# Designing a minibinder against the thioesterase YigI

The starting design is a 74-residue minibinder that sets its three-stranded sheet against the medium/long-chain acyl-CoA thioesterase YigI. All structures and outcomes here are computed predictions, with no experimental measurement behind them.

Target sequence: MPDHIHPDTIARMTAAFARQGIMQTLGVTIAEVTAGRVTLTLPFRTDLTQHHGFLHAGVVTTVMDSAAGFAAFTLMDDAAEVLTAEFKASFLNPARGDHFRMVGEVVKSGRTLSFAEARAYAVTGDGEVLIATLTATMMAVRNPALRQGA

Starting binder: SEEEKLFNEFVEYAKEKLKDFPGVEPYQFEDEDGRLHFFLMYEGKGFLFANSQQMAKDIEAAKKRLEEFLKSIQ

Predicted structure:
Amino acid sequence: MPDHIHPDTIARMTAAFARQGIMQTLGVTIAEVTAGRVTLTLPFRTDLTQHHGFLHAGVVTTVMDSAAGFAAFTLMDDAAEVLTAEFKASFLNPARGDHFRMVGEVVKSGRTLSFAEARAYAVTGDGEVLIATLTATMMAVRNPALRQGA
Amino acid sequence: SEEEKLFNEFVEYAKEKLKDFPGVEPYQFEDEDGRLHFFLMYEGKGFLFANSQQMAKDIEAAKKRLEEFLKSIQ
């Protein structure tokens, strides 16, 4: 059961993801969702690079944060929205690839705080290279106005 | 609308392709902002997420992603 997820939870997560303007700006799409684990992808784009032609570290971090946050979101009740309280990102290899995968996964969930991790990979035709890791604390926020669908 | 028309075209394409994949279930819904969404369920997990804005930009890319997913699970 821990790795199975109800379609209604996926729909709620997908709708929340679509409301994140920065995911649209960066061209991020959802690749896979299960309970406590979300994989996001984006293609390499030259307008997202840093001055040496690698994907900018800020872009990598943004997508890892979203993957970790939505992984936590899949384990929260219907009234909750997810916010990031803190994270630390470590960059291990240059972000060179045809596209990128960020895998977010919950380490421990609670009613208010969830502890999550993410890993980012640069993907080429023959495989992938781990380029970054992230650890994060996620907060569940429950606001009655948000639950009314306004 | 053109977005809705293209989204429905993709959904019909997907339903036709899924006839050969009985373990894959398609889902669609409309969010609170009126955006249409599509995803697949396979072995208790969600895959192949697409929405009406993406269809309006490049429906052929979405069809290609579907074909690649189905090939990967054969």

The binder's Tyr27, Phe29, Arg35, His37, Phe39 and Met41 cover a target helix from Pro7 to Ala18. Its third strand runs beside a target strand, with Gly46 making a backbone hydrogen bond to target Val33. Binder Phe49 spans both surfaces, touching target Ile10 and Ile30 through Val33. Every mutation below is made in the binder, on the running best.

## Variant 1

Problem: What does H37Q+F39L+F49K do to the starting design?

Solution: Predicted affinity is far lower. The variant cannot be placed reliably on the target, so its contacts are unknown. Both phenylalanines had covered nonpolar surface around target Ile10, which a smaller leucine and a charged lysine probably suit poorly.

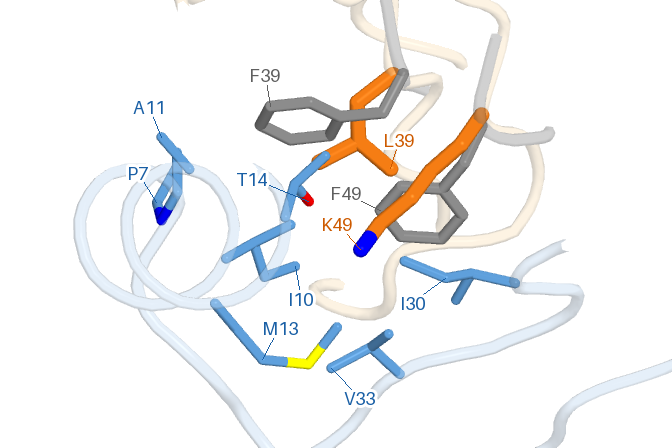
F49K and F39L overlaid on the earlier pose near target Pro7, Ile10, Ile30 and Val33, with old side chains gray, new ones orange and target residues blue. The close-ups each come from a single predicted structure, whose polar contacts are dashed; the text follows the consensus of the predictions, so the two can differ.

## Variant 2

Problem: How does H37Y+F39L compare with the start?

Solution: It lowers predicted affinity. Binder Tyr37 touches target Thr14 as histidine did, but Leu39 gives up target Ala11. The backbone bond to target Ile5 also goes, while one to Ala31 and a salt bridge to Arg19 appear. These gains apparently fail to offset the losses, and the start remains the running best.

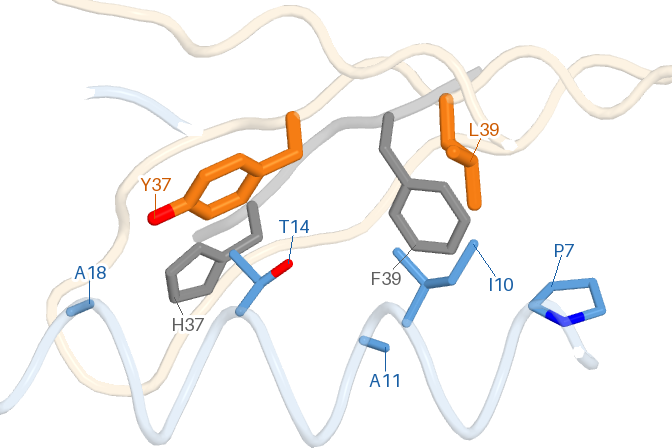
F39L and H37Y beside target Pro7, Ile10, Ala11 and Thr14.

## Variant 3

Problem: What follows from G46M+F47K, in the third strand?

Solution: Predicted affinity is higher, and both mutations are kept. Binder Met46 retains the backbone bond to target Val33 and adds side-chain packing against Ile10, Ile30, Glu32 and Val33. Binder Lys47 rests on target Glu32 as phenylalanine did, but also forms a salt bridge. Filling nonpolar space and pairing charges could each help.

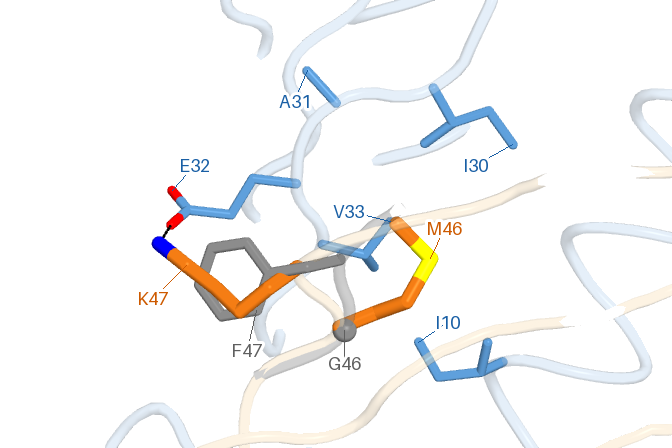
G46M and F47K with target Ile10, Ile30, Glu32 and Val33.

## Variant 4

Problem: How does the design respond to N8E+Q54M, in its helices?

Solution: Predicted affinity is about the same, so neither is kept. Binder position 8 has no lasting target contact either way. Met54 settles against target Thr29, which glutamine only grazed, but this seems to add little.

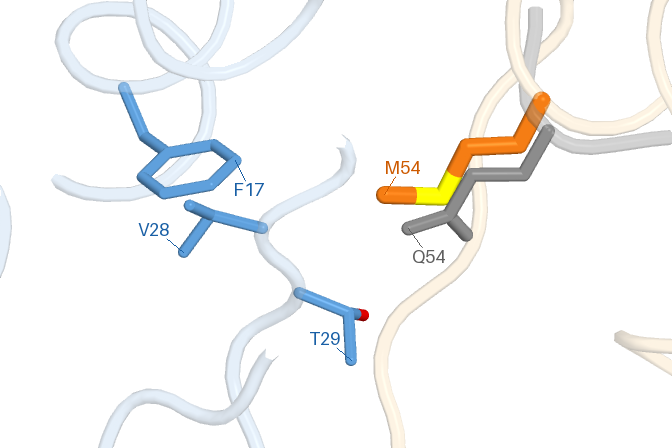
Q54M near target Phe17, Val28 and Thr29.

## Variant 5

Problem: What happens with F39I+M41L, in the second strand?

Solution: Predicted affinity is much lower. Both new side chains still reach target Ile10, but Ile39 loses target Pro7 and Ala11, and Leu41 loses target Ile5. Hydrophobicity alone appears insufficient: a broad ring and a long, flexible methionine cover surface that these branched residues miss.

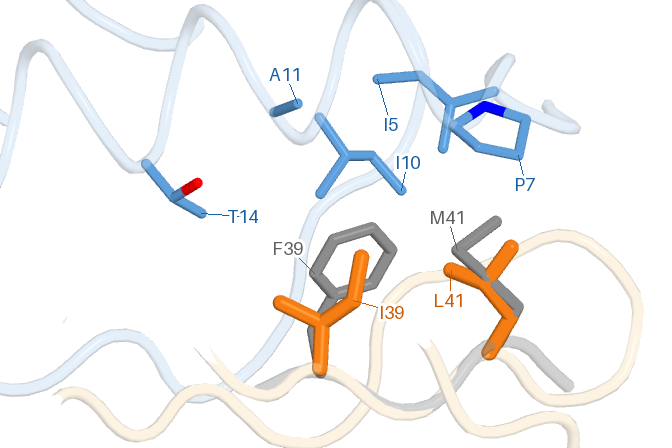
F39I and M41L facing target Ile5, Pro7, Ile10 and Ala11.

## Variant 6

Problem: What is the effect of F29W+G44K?

Solution: The pair gives far lower predicted affinity. Binder Trp29 keeps target Ala11 and adds Ala15. Binder Lys44 touches target His4, but the loop loses its hydrogen bonds to target His4 and Ile5. Glycine may allow a backbone shape that lysine disfavors, although the bulkier tryptophan could share the blame.

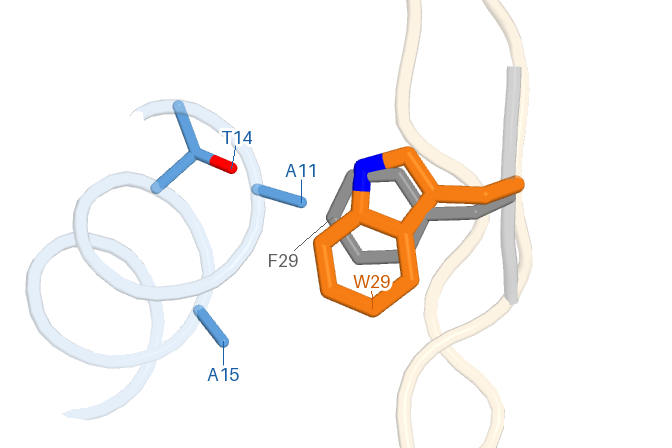
F29W beside target Ala11, Thr14 and Ala15.

## Variant 7

Problem: How does R35Y+E43L+Q53Y fare?

Solution: Its predicted affinity is much lower. Binder Tyr35 lacks arginine's contact with target Ala18, and Lys47 stops packing against target Glu32. Leu43 keeps the backbone-mediated bond to target His4, while Tyr53 keeps a hydrogen bond to target Gln24 and adds packing there. Losing the arginine is a plausible cause, though it is not tested alone.

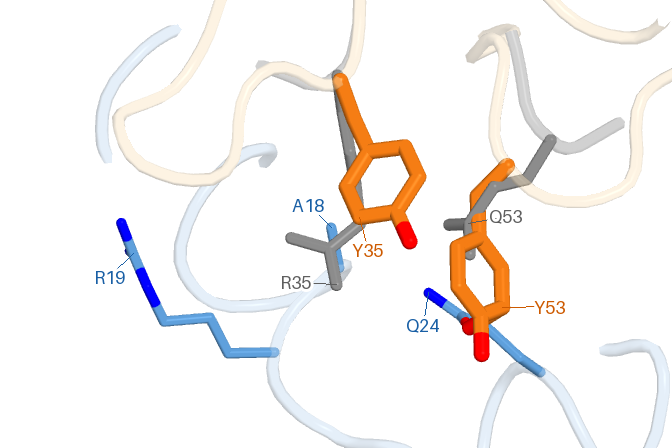
Q53Y and R35Y with target Ala18, Arg19 and Gln24.

## Variant 8

Problem: What should we expect from E43R+F49L?

Solution: Far lower predicted affinity results, with no dependable model of the complex. Binder Phe49 had been lying against target Thr14, Phe17 and Ile30, and leucine may fill that space poorly. Reversing the charge at binder position 43, beside target His4, could also contribute.

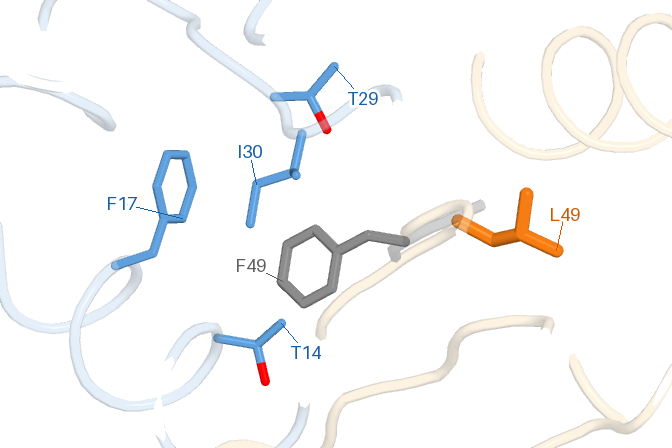
F49L overlaid on the earlier pose near target Thr14, Phe17 and Ile30.

## Variant 9

Problem: Where does R35D+H37N+M46Q leave the design?

Solution: Predicted affinity drops sharply, and the binder's placement is uncertain. Gln46 would put a polar amide where methionine met target Ile10, Ile30 and Val33, while the short, acidic Asp35 might not reach target Ala18. Binder His37 was making only marginal contact, so it is a less obvious suspect.

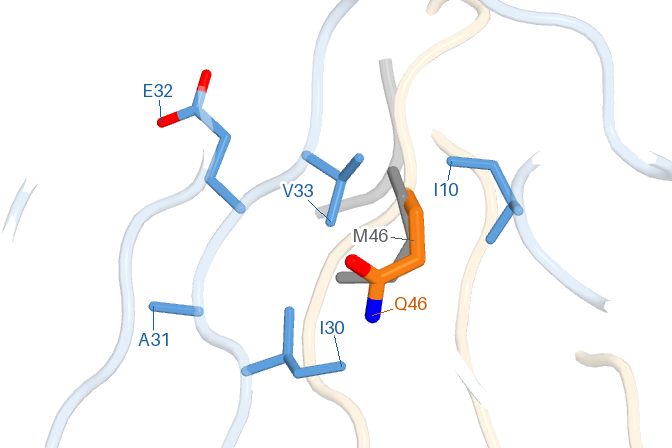
M46Q with target Ile10, Ile30 and Val33.

## Variant 10

Problem: What does F39H+M46F+R65S change?

Solution: Predicted affinity is far lower. Binder His39 keeps target Ile10 but loses Pro7 and Ala11. Phe46 preserves the backbone bond to target Val33, yet trades target Ile30 and Glu32 for Ile5. Ser65 loses a faint contact with target Thr29. A more polar ring at 39 and a rigid one at 46 may both disturb the fit.

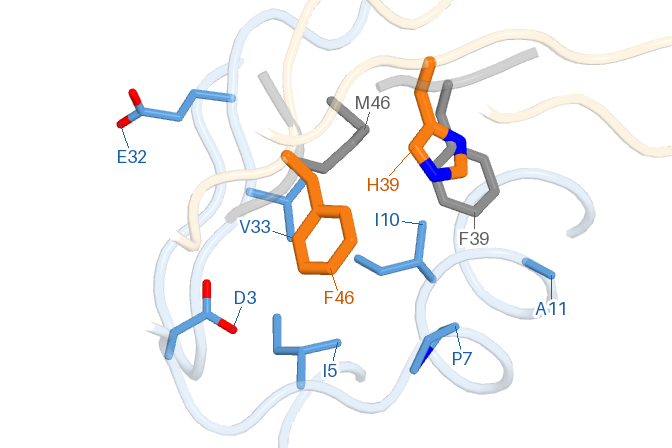
M46F and F39H among target Ile5, Pro7, Ile10 and Val33.

## Variant 11

Problem: How does E30K+F49H+Q54M compare with the running best?

Solution: It has higher predicted affinity and becomes the running best. The contacts do not explain why. Binder position 30 still has no stable target contact, His49 keeps target Thr14 and Ile30 but loses Phe17, and Met54 only brushes target Val28.

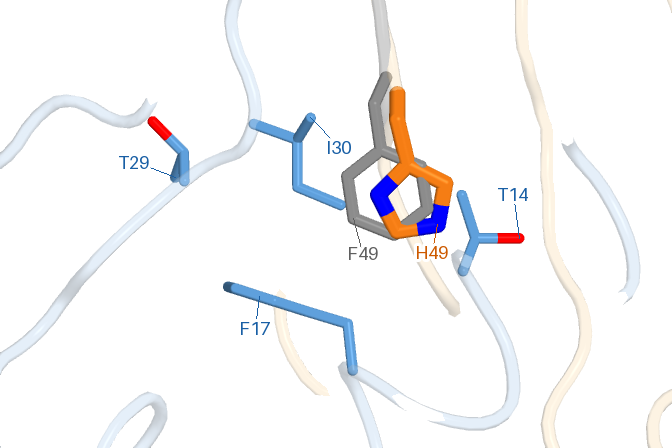
F49H beside target Thr14, Phe17 and Ile30.

## Variant 12

Problem: What comes of I59M+K64E, in the third helix?

Solution: Predicted affinity is essentially unchanged, and the mutations are set aside. Neither position engages the target steadily before or after, which fits the result.

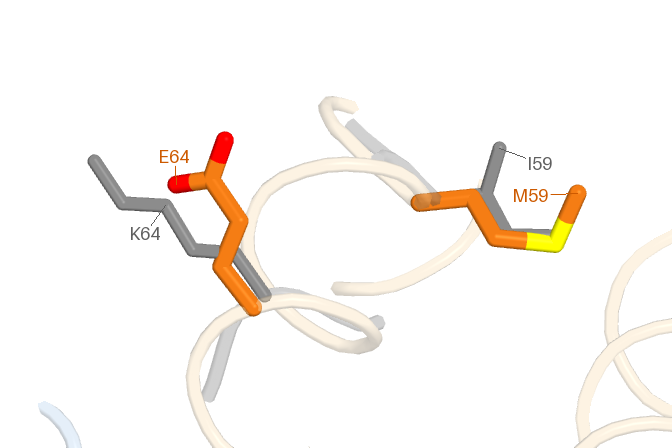
I59M and K64E, with no target residue near enough to show.

## Variant 13

Problem: How does L48F+N51Y affect the design?

Solution: Predicted affinity is higher, so both are carried forward. Binder Asn51 scarcely reached target Ala18, whereas Tyr51 lies against both Phe17 and Ala18. Phe48, like leucine, only skims target Ala31. Elsewhere, binder Phe29 gains target Ala15, and Lys57 hydrogen-bonds to the backbone of target Gln24. The tyrosine ring, covering nonpolar helix surface, is the likelier contributor.

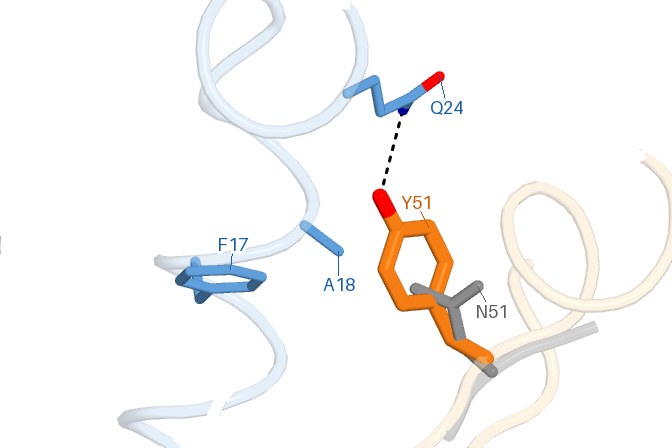
N51Y near target Phe17, Ala18 and Gln24.

## Variant 14

Problem: What is the result of R35G+F39L+R65E?

Solution: This variant has much lower predicted affinity. Gly35 gives up the packing against target Ala18 and Arg19, Leu39 keeps only target Ile10, and Glu65 largely withdraws from target Thr29. Each mutation removes packing, and new contacts from binder Met54 to target Gln24 and Gly27 apparently cannot compensate.

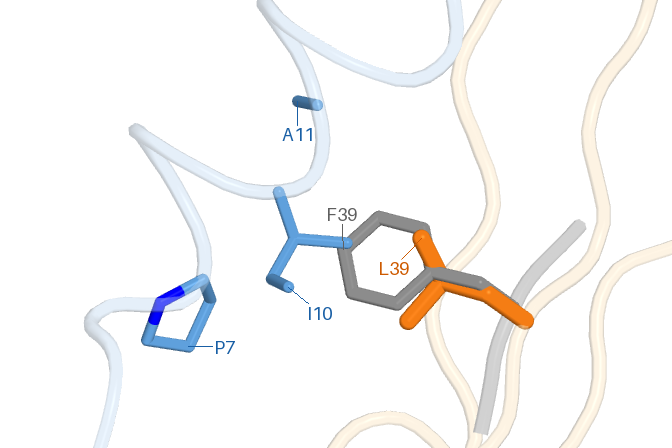
F39L facing target Pro7, Ile10 and Ala11.

## Variant 15

Problem: How does D31T+K45L+Y51I turn out?

Solution: Predicted affinity ends up far lower. Binder Thr31 gains packing against target Ala15. However, Leu45 keeps target Thr34 without lysine's salt bridge to target Asp3, and Ile51 keeps target Ala18 without reaching Phe17. The missing charge, the missing ring or both may be responsible.

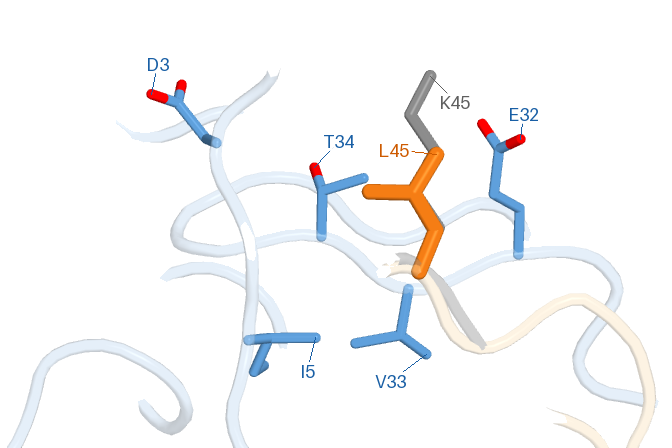
K45L with target Asp3, Glu32 and Thr34.

## Variant 16

Problem: What happens when H49F+M54Q restores two starting residues?

Solution: Predicted affinity is lower, so binder His49 and Met54 stay. Phe49 regains target Phe17, while Gln54 only grazes target Thr29, where methionine had been packing. Because Q54M made no evident difference in variant 4, histidine may matter more, but neither mutation is isolated and the contacts offer no clear reason to prefer it.

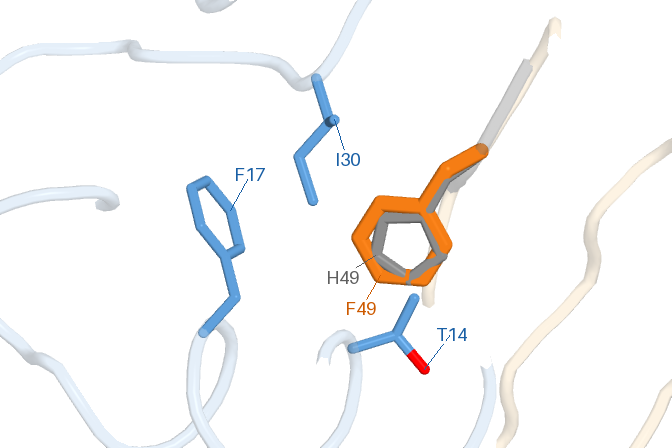
H49F beside target Thr14, Phe17 and Ile30.

## Variant 17

Problem: What does M46W+Y51E+R65D do?

Solution: It lowers predicted affinity greatly, and no trustworthy arrangement of the complex emerges. Tryptophan may be too large for the space among target Ile10, Ile30 and Val33. Glu51 would bring charge to target Phe17 and Ala18, and Asp65 may be too short to reach target Thr29.

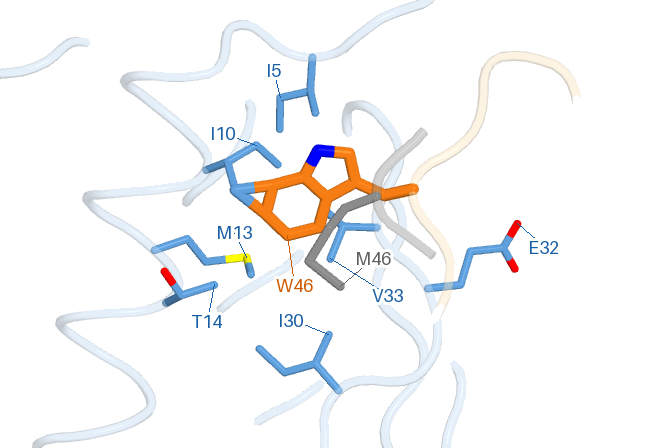
M46W among target Ile5, Ile10, Ile30 and Val33.

## The best design and what YigI wants

Variant 13 is the overall best, with far higher predicted affinity than the start and a confidently modelled interface. It carries E30K+G46M+F47K+L48F+F49H+N51Y+Q54M.

Final binder: SEEEKLFNEFVEYAKEKLKDFPGVEPYQFKDEDGRLHFFLMYEGKMKFHAYSQMMAKDIEAAKKRLEEFLKSIQ

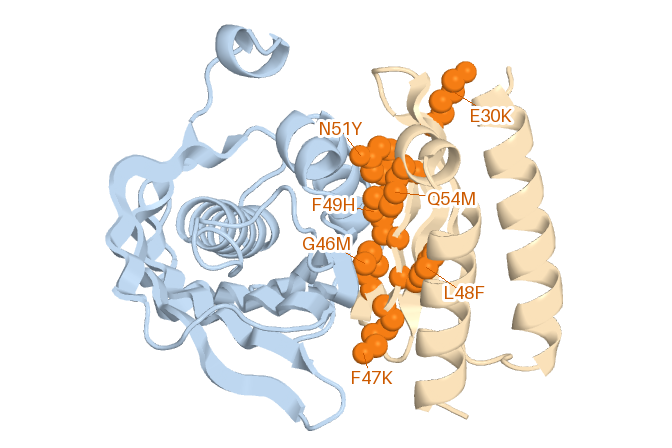
The final complex, with the target pale blue, the binder pale orange and side chains that differ from the start as orange spheres.

The predictions favor a closely fitted nonpolar center around target Ile10. The binder supplies it with an aromatic Phe39 across target Pro7, Ile10 and Ala11, a flexible Met41 reaching target Ile5, and Met46 between target Ile10, Ile30 and Val33. Farther along the target helix, they favor a ring such as binder Tyr51 over Phe17 and Ala18, and a long side chain such as binder Arg35 against Ala18 and Arg19. Binder His49 with Met54 is preferred to the starting pair.

Around this center, the favored design has binder Lys45 and Lys47 opposite target Asp3 and Glu32, and backbone hydrogen bonds from binder Gly44 and Met46 to target Ile5 and Val33.

In the binder, the predictions argue against smaller or more polar residues at 39, polar or bulky aromatic residues at 46, lysine or leucine at 49, and giving up Arg35, Gly44, Lys45 or Tyr51. Because every variant combines mutations, each single-position preference remains an inference.